# Side-chain changes in a minibinder against a Thiocapsa marina HEAT-repeat protein

The site posed the problem of covering a largely nonpolar helical surface while accommodating the charged side chains around its edge. It belonged to the PBS lyase HEAT domain repeat-containing protein of Thiocapsa marina, and the starting binder was a helical chain of 66 residues. All structures were computed, and the effects on binding, however reasonable, are predictions rather than measurements.

Target sequence: MGGFLVTPSMVIKCLAAIALGESRLDGALDLVRARWNAEPVKRGAAAHLSLRAAALHRSEAALDWLVSFVGDADRASEHVAIAELGAYRNNARQRKRLRGVVAERGNPRLGAANAKAFPPPTPGT

Starting binder: MSRRTRRRILRGAARRARRQLRIWFASQGEPDDEETVDALVEAFLESFEELLDELDRLQAERDEED

The two are predicted to dock like this:
């Protein structure tokens, strides 16, 4: 049961996808989205790495793409997208935007995920 | 993209990948040795270079459409 390792091939693919996002190269987001679209299992780890890559890219288009997962219940990755968007918790514009999108969904579980990823600022201590 | 920019990106990516691989091995309770980590970094660089080549092709296609 224990002791089974993730294959080196999968680890390499994960690192390469993350590196592509972190590079912030123009056009890299198009490739990231193409890789997500090509994944046969959208709820699988490989598909979720494309969301991670988008969050690391930080472009406005990348953020728009991630937010689209939160606003559409049928895309089935809203909780992963919210968690990745938590990297922007100190950005007031993104915090306000995500609160609005989550409020429109009316889903208490999504609201809890939003509060976890975007906790209130800690008072000056 | 320029050869200089590509080399800078690859060098930085290799450094970060090495760090992540060592963290990953530690999280699995597995010893890491220099030869194993080096081999995985080289495999990563091959994989990442393929992505950069694909990106260059997409950029070239975009430029030709104009």
């Amino acid at each position: 049961m224990g002791g089974f390792l993730v294959t080196p091939s999968m680890v390499i693919k994960c690192l390469a996808a993350i590196a592509l996002g972190e590079s912030r190269l123009d056009g890299a987001l198009d490739l990231v989205r193409a890789r997500w679209n090509a994944e046969p299992v959208k709820r699988g780890a490989a598909a979720h790495l494309s969301l991670r890559a988008a969050a690391l890219h930080r472009s406005e288009a990348a953020l728009d793409w991630l937010v689209s997962f939160v606003g559409d219940a049928d895309r089935a990755s809203e909780h992963v997208a919210i968690a990745e968007l938590g990297a922007y918790r100190n950005n007031a514009r993104q915090r306000k935007r995500l609160r609005g999108v989550v409020a429109e969904r009316g889903n208490p579980r999504l609201g809890a995920a939003n509060a976890k990823a975007f906790p209130p600022p800690t008072p000056g201590t | 993209m320029s050869r200089r920019t590509r080399r800078r990106i690859l060098r930085g990516a290799a450094r970060r990948a090495r760090r992540q691989l060592r963290i990953w091995f530690a999280s699995q309770g597995e010893p890491d040795d220099e030869e194993t980590v080096d081999a995985l970094v080289e495999a990563f660089l091959e994989s990442f270079e393929e992505l950069l080549d694909e990106l260059d092709r997409l950029q070239a296609e975009r430029d030709e459409e104009d």

Each design was made from, and compared with, the best so far, called the reference. All changes were in the binder.

## Design 1

I9M + Q28F + L40K ranked far worse. In the reference, I9 on the first helix rested against target L25, L40 on the second met target I12, and Q28 had no stable partner. The variant could not be docked reliably. A charge beside nonpolar I12 was one possible cause.

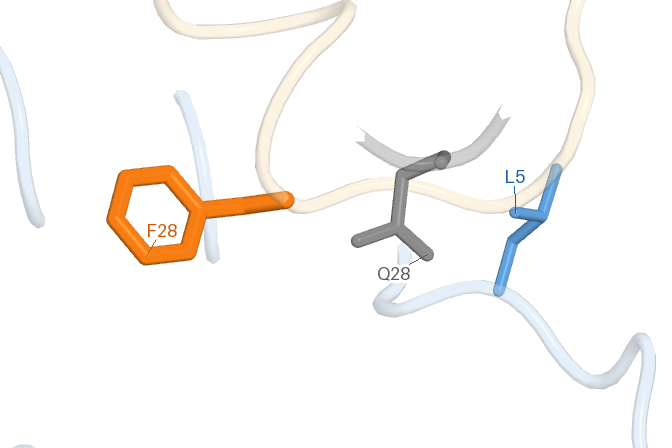
Q28F near target L5, with the variant overlaid on the earlier pose (old side chain gray, new orange, target residues blue). Here and below, any dashes link polar atoms that lie close in one sampled model; the text goes by what most predictions agree on, which may be fewer bonds.

## Design 2

Q59I + R62K left predicted affinity about the same. Isoleucine could not reproduce the hydrogen bond from Q59 to the backbone of target D26, while lysine preserved the salt bridge to target D30. Either cation apparently served at position 62, and the hydrogen bond seemed dispensable.

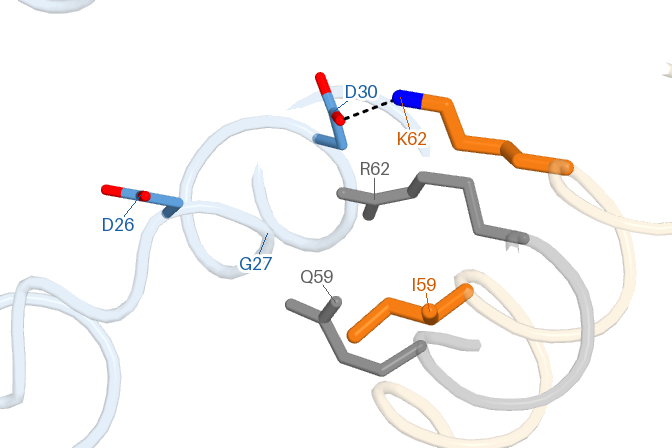
R62K and Q59I beside target D26, G27 and D30.

## Design 3

Computed binding fell sharply with R16N + F44H + R62E, and no dependable pose emerged. F44 had covered target I12, L15, A16 and A19, a nonpolar patch probably ill suited to histidine. The other changes removed the cations paired with target E22 and D30, so the cause could not be isolated.

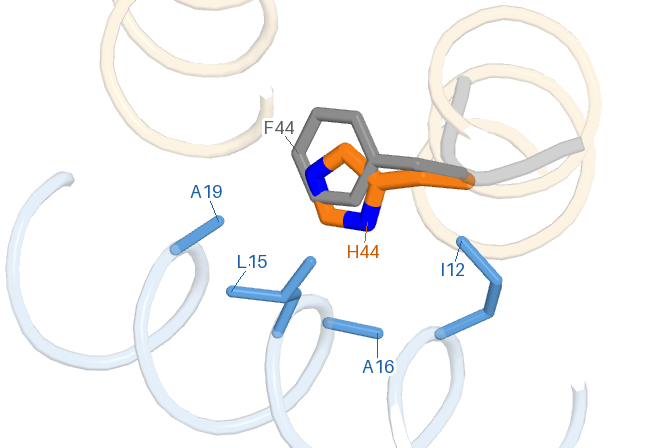
F44H with target I12, L15, A16 and A19.

## Design 4

L21Y + D38N + S47E underperformed in silico. Y21 kept the leucine's contact with target L15 and reached V11, E47 lay more fully against target I12 and A16 than serine had, and position 38 stayed clear of the interface. However, binder L40 and A43 both lost target I12, perhaps because the bulkier tyrosine disturbed nearby packing.

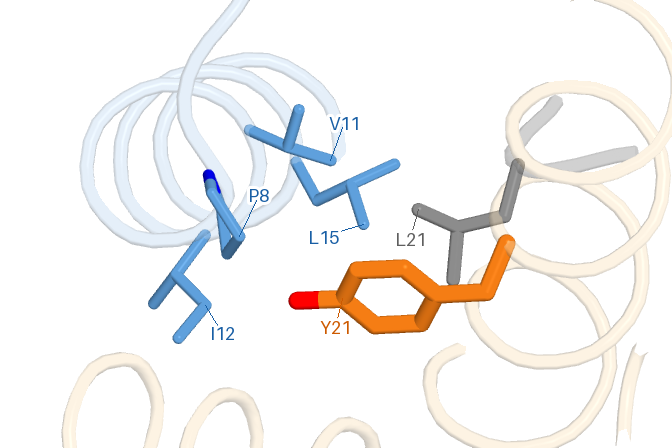
L21Y among target P8, V11, I12 and L15.

## Design 5

A17L + F48V + L58V was far less likely to bind, by the model, and its placement was uncertain. F48 had covered target A19 and L20, and L58 had met target L31; valines may have been too short to do so. Leucine also added bulk where A17 had only grazed target L15.

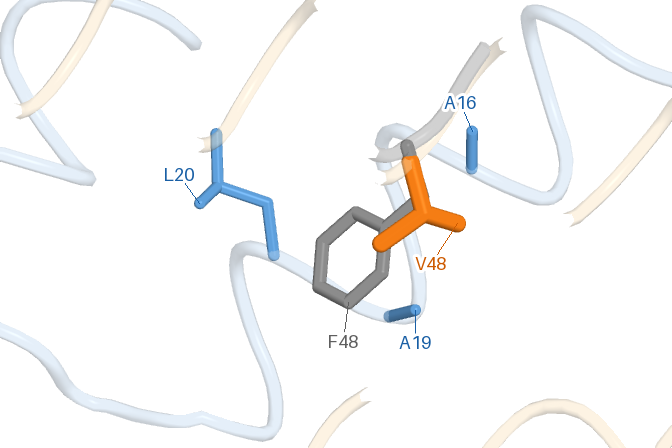
F48V facing target A16, A19 and L20.

## Design 6

Predicted affinity decreased with L58E + Q59R. Glutamate kept little of the leucine's packing against target L31, and arginine only brushed target D26, losing the backbone hydrogen bond. Since design 2 had tolerated losing that bond, reduced nonpolar contact at position 58 was the likelier explanation.

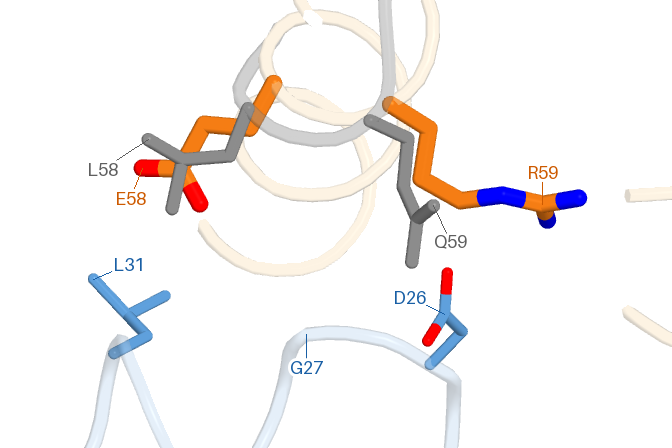
Q59R and L58E near target D26, G27 and L31.

## Design 7

A13V + E54L + L55I ranked far below the reference and gave no trustworthy complex. A13 had lightly touched target A19, E54 had lain against target L31, and L55 had met target L25 and G27. The β-branched valine and isoleucine may have fitted these helical positions poorly, but the contacts did not settle this.

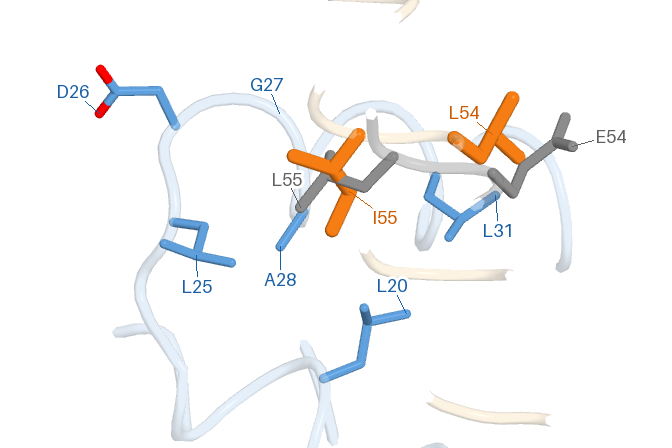
L55I and E54L with target L20, L25, G27 and L31.

## Design 8

L40Q + S47E outperformed the reference in silico. Where serine had made only marginal contact, E47 lay along target I12, K13 and A16 and formed a salt bridge with K13. Q40 merely skimmed target P8 and I12, giving up the leucine's packing, while binder L58 gained contact with target D30. Glutamate plausibly supplied both reach and a complementary charge, although design 4 showed that it did not guarantee a gain. Both changes were carried forward.

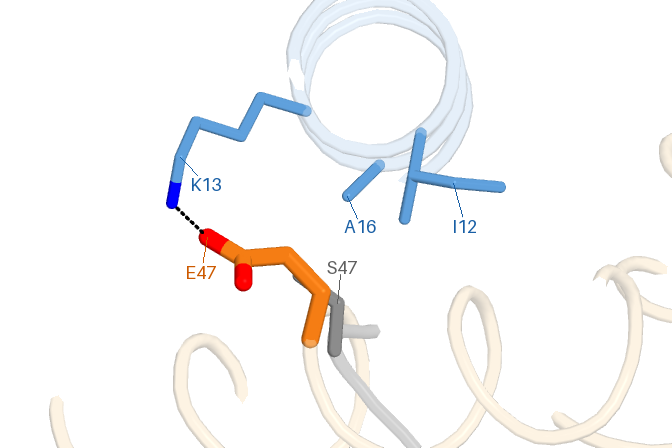
S47E beside target I12, K13 and A16.

## Design 9

Predicted affinity increased with Q20R + L51I + Q59N. R20 kept the glutamine's contact with target L15 and added a salt bridge to target E22. I51 met the same target residues as leucine: A16, L20 and R35. N59 restored the hydrogen bond to the target D26 backbone, which Q59 had lost in the reference, while binder M1 left target L25. The added polar interactions probably helped, though none was tested alone. This design became the reference.

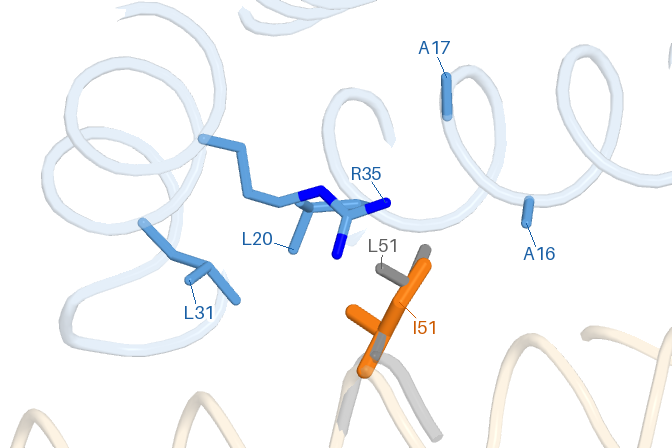
L51I among target A16, L20, L31 and R35.

## Design 10

R20N + Q28D sent computed binding steeply down. The short, neutral asparagine reached neither target L15 nor E22, and binder E47 lost target A16. Position 28 had no lasting contact before or after, which pointed to the missing arginine as the likelier cause.

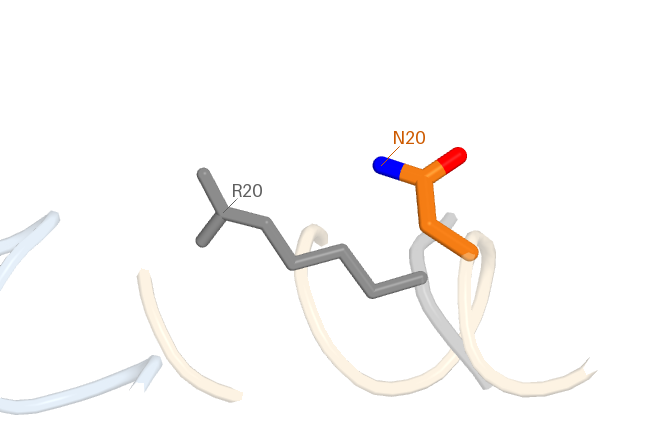
R20N, with the old binder overlaid on the new pose and no target residue close enough to draw.

## Design 11

R20K + I51K ranked much worse. K20 preserved both the packing on target L15 and the salt bridge to E22, and binder L21 gained target I12. K51 still met target A16 and L20 but brought a positive charge close to target R35. Repulsion there, together with the cost of burying an amine, was the more plausible explanation.

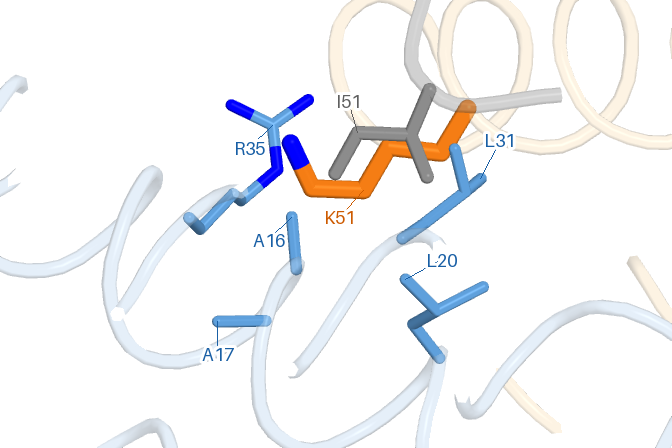
I51K among target A16, L20, L31 and R35.

## Design 12

Q40I + E47V + F48R greatly underperformed in silico, with no credible docking. Arginine put a charge where F48 had covered target A19 and L20, and valine shortened the side chain lying on target I12 and A16. Any benefit from isoleucine near target P8 and I12 was evidently insufficient.

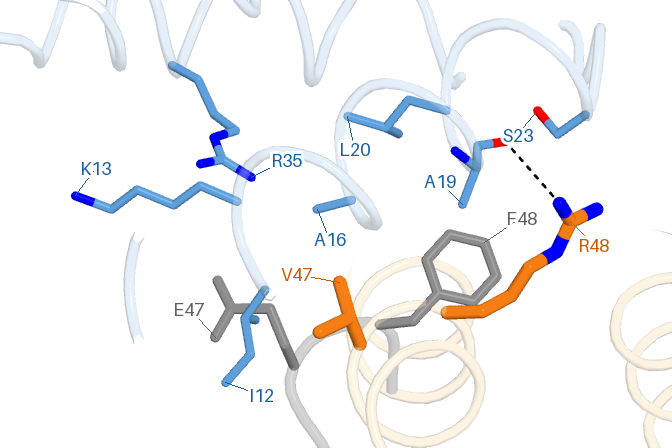
E47V and F48R with target I12, K13, A16, A19 and L20.

## Design 13

Predicted affinity dropped heavily with Q28E + L52V + E54S. Serine still touched target L31 but lacked the salt bridge that E54 made with target R35 in the reference. V52 lost a faint contact with target L25, and position 28 remained unengaged. The binder shifted: I9 and A13 gained contacts around target A19, E22 and S23, while R20, A43 and E47 lost packing on target L15, I12 and A16, respectively. The missing ion pair may have helped anchor the second helix.

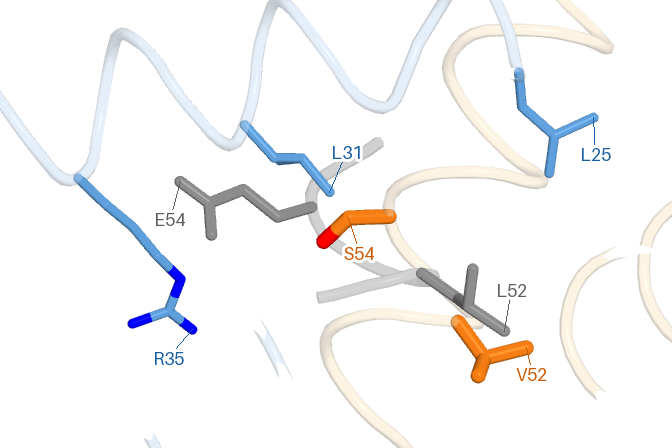
E54S and L52V near target L25, L31 and R35.

## Design 14

By the model, F44T + L58Y was much less likely to bind. Of the phenylalanine's partners, threonine retained only target A16, and Y58 kept target D30 but lost L31. The pose moved, bringing binder R6 and L10 onto target L25 and taking binder R20, W24 and E47 off target L15, V11 and A16. As in design 3, the result suggested that the central patch needed a large nonpolar side chain.

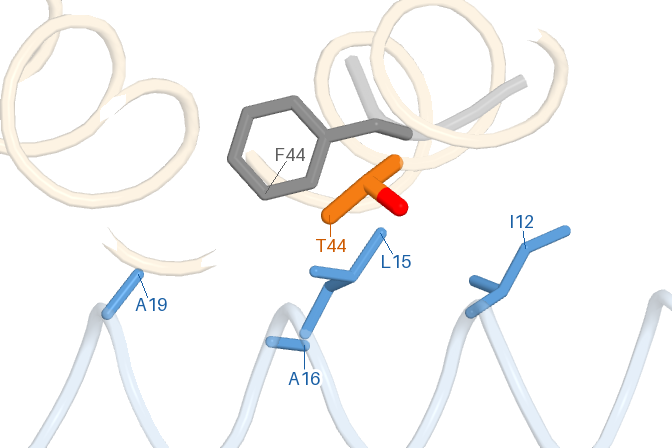
F44T with target I12, L15, A16 and A19.

## Design 15

R16Y + R20E + F48N ranked far worse and could not be placed with confidence. R16 had by then only skirted target E22, but R20E turned a salt bridge with that residue into a potential repulsion. Asparagine was also a small, polar substitute for the ring covering target A19 and L20.

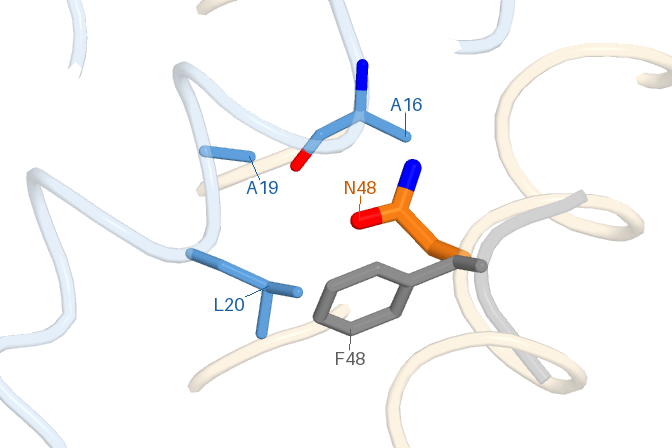
F48N facing target A16, A19 and L20.

## Design 16

Computed binding was essentially unchanged by L55F + L58F. Both rings kept the leucines' contacts, with F55 adding target D26 and A28 and F58 adding target A34. Binder M1, I9 and R16 also gained contacts, but E47 lost target A16 and N59 lost its hydrogen bond. This end of the site appeared to accept larger hydrophobes without rewarding them, and the reference was retained.

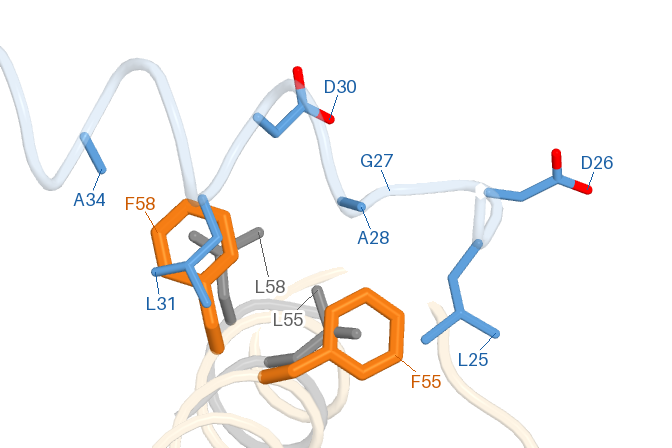
L55F and L58F against target L25, D26, G27, A28, D30, L31 and A34.

## Design 17

F48K + L55R caused a large decrease in predicted affinity and left the pose unresolved. Cations replaced the hydrophobes covering target A19 and L20 (F48) and target L25, G27 and L31 (L55). Stripping water from two charges against these surfaces was probably too costly.

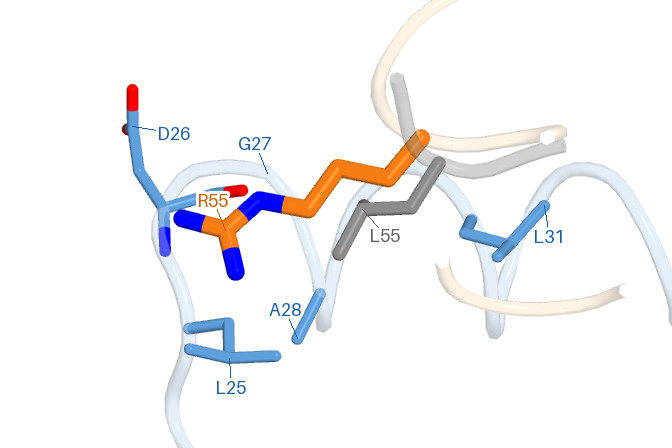
L55R near target L25, G27 and L31, with the variant overlaid on the earlier pose.

## The final design and the target's preferences

Design 9 was the best overall. It carried Q20R + L40Q + S47E + L51I + Q59N, ranked far better than the starting binder and had a confidently predicted interface.

Final binder: MSRRTRRRILRGAARRARRRLRIWFASQGEPDDEETVDAQVEAFLEEFEEILDELDRLNAERDEED

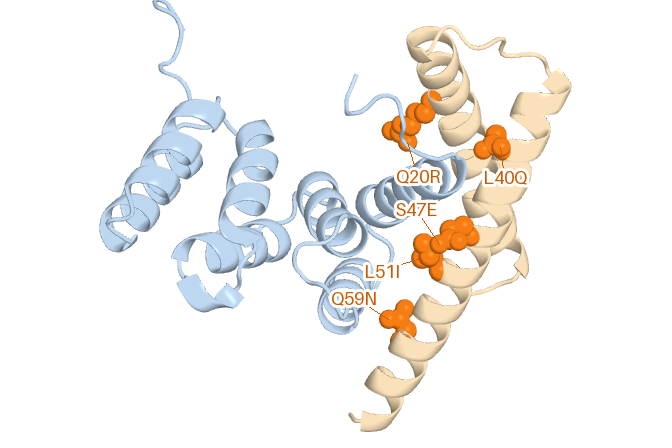
The final complex, with the target pale blue, the binder pale orange and side chains that differ from the start as orange spheres.

The predictions favored a continuous nonpolar face on the binder's second helix. F44 and F48 covered target I12, L15, A16, A19 and L20, I51 sat beside them, and leucine or phenylalanine at positions 55 and 58 covered the region from target L25 to L31. On the first helix, I9, L21 and W24 met target L25, L15 and V11.

At the rim, the model preferred long side chains that could both pack and complement a charge: R20 by target L15 and E22, and E54 by target L31 and R35. E47 packed against target I12 and A16, although its salt bridge to K13 did not persist in the final design. The hydrogen bond from position 59 appeared optional.

The predictions argued against small or polar residues at binder positions 44 and 48, charges at 51, 55 or 58, and a short or acidic residue at 20. Because changes were always made in groups, these single-position preferences remained inferences.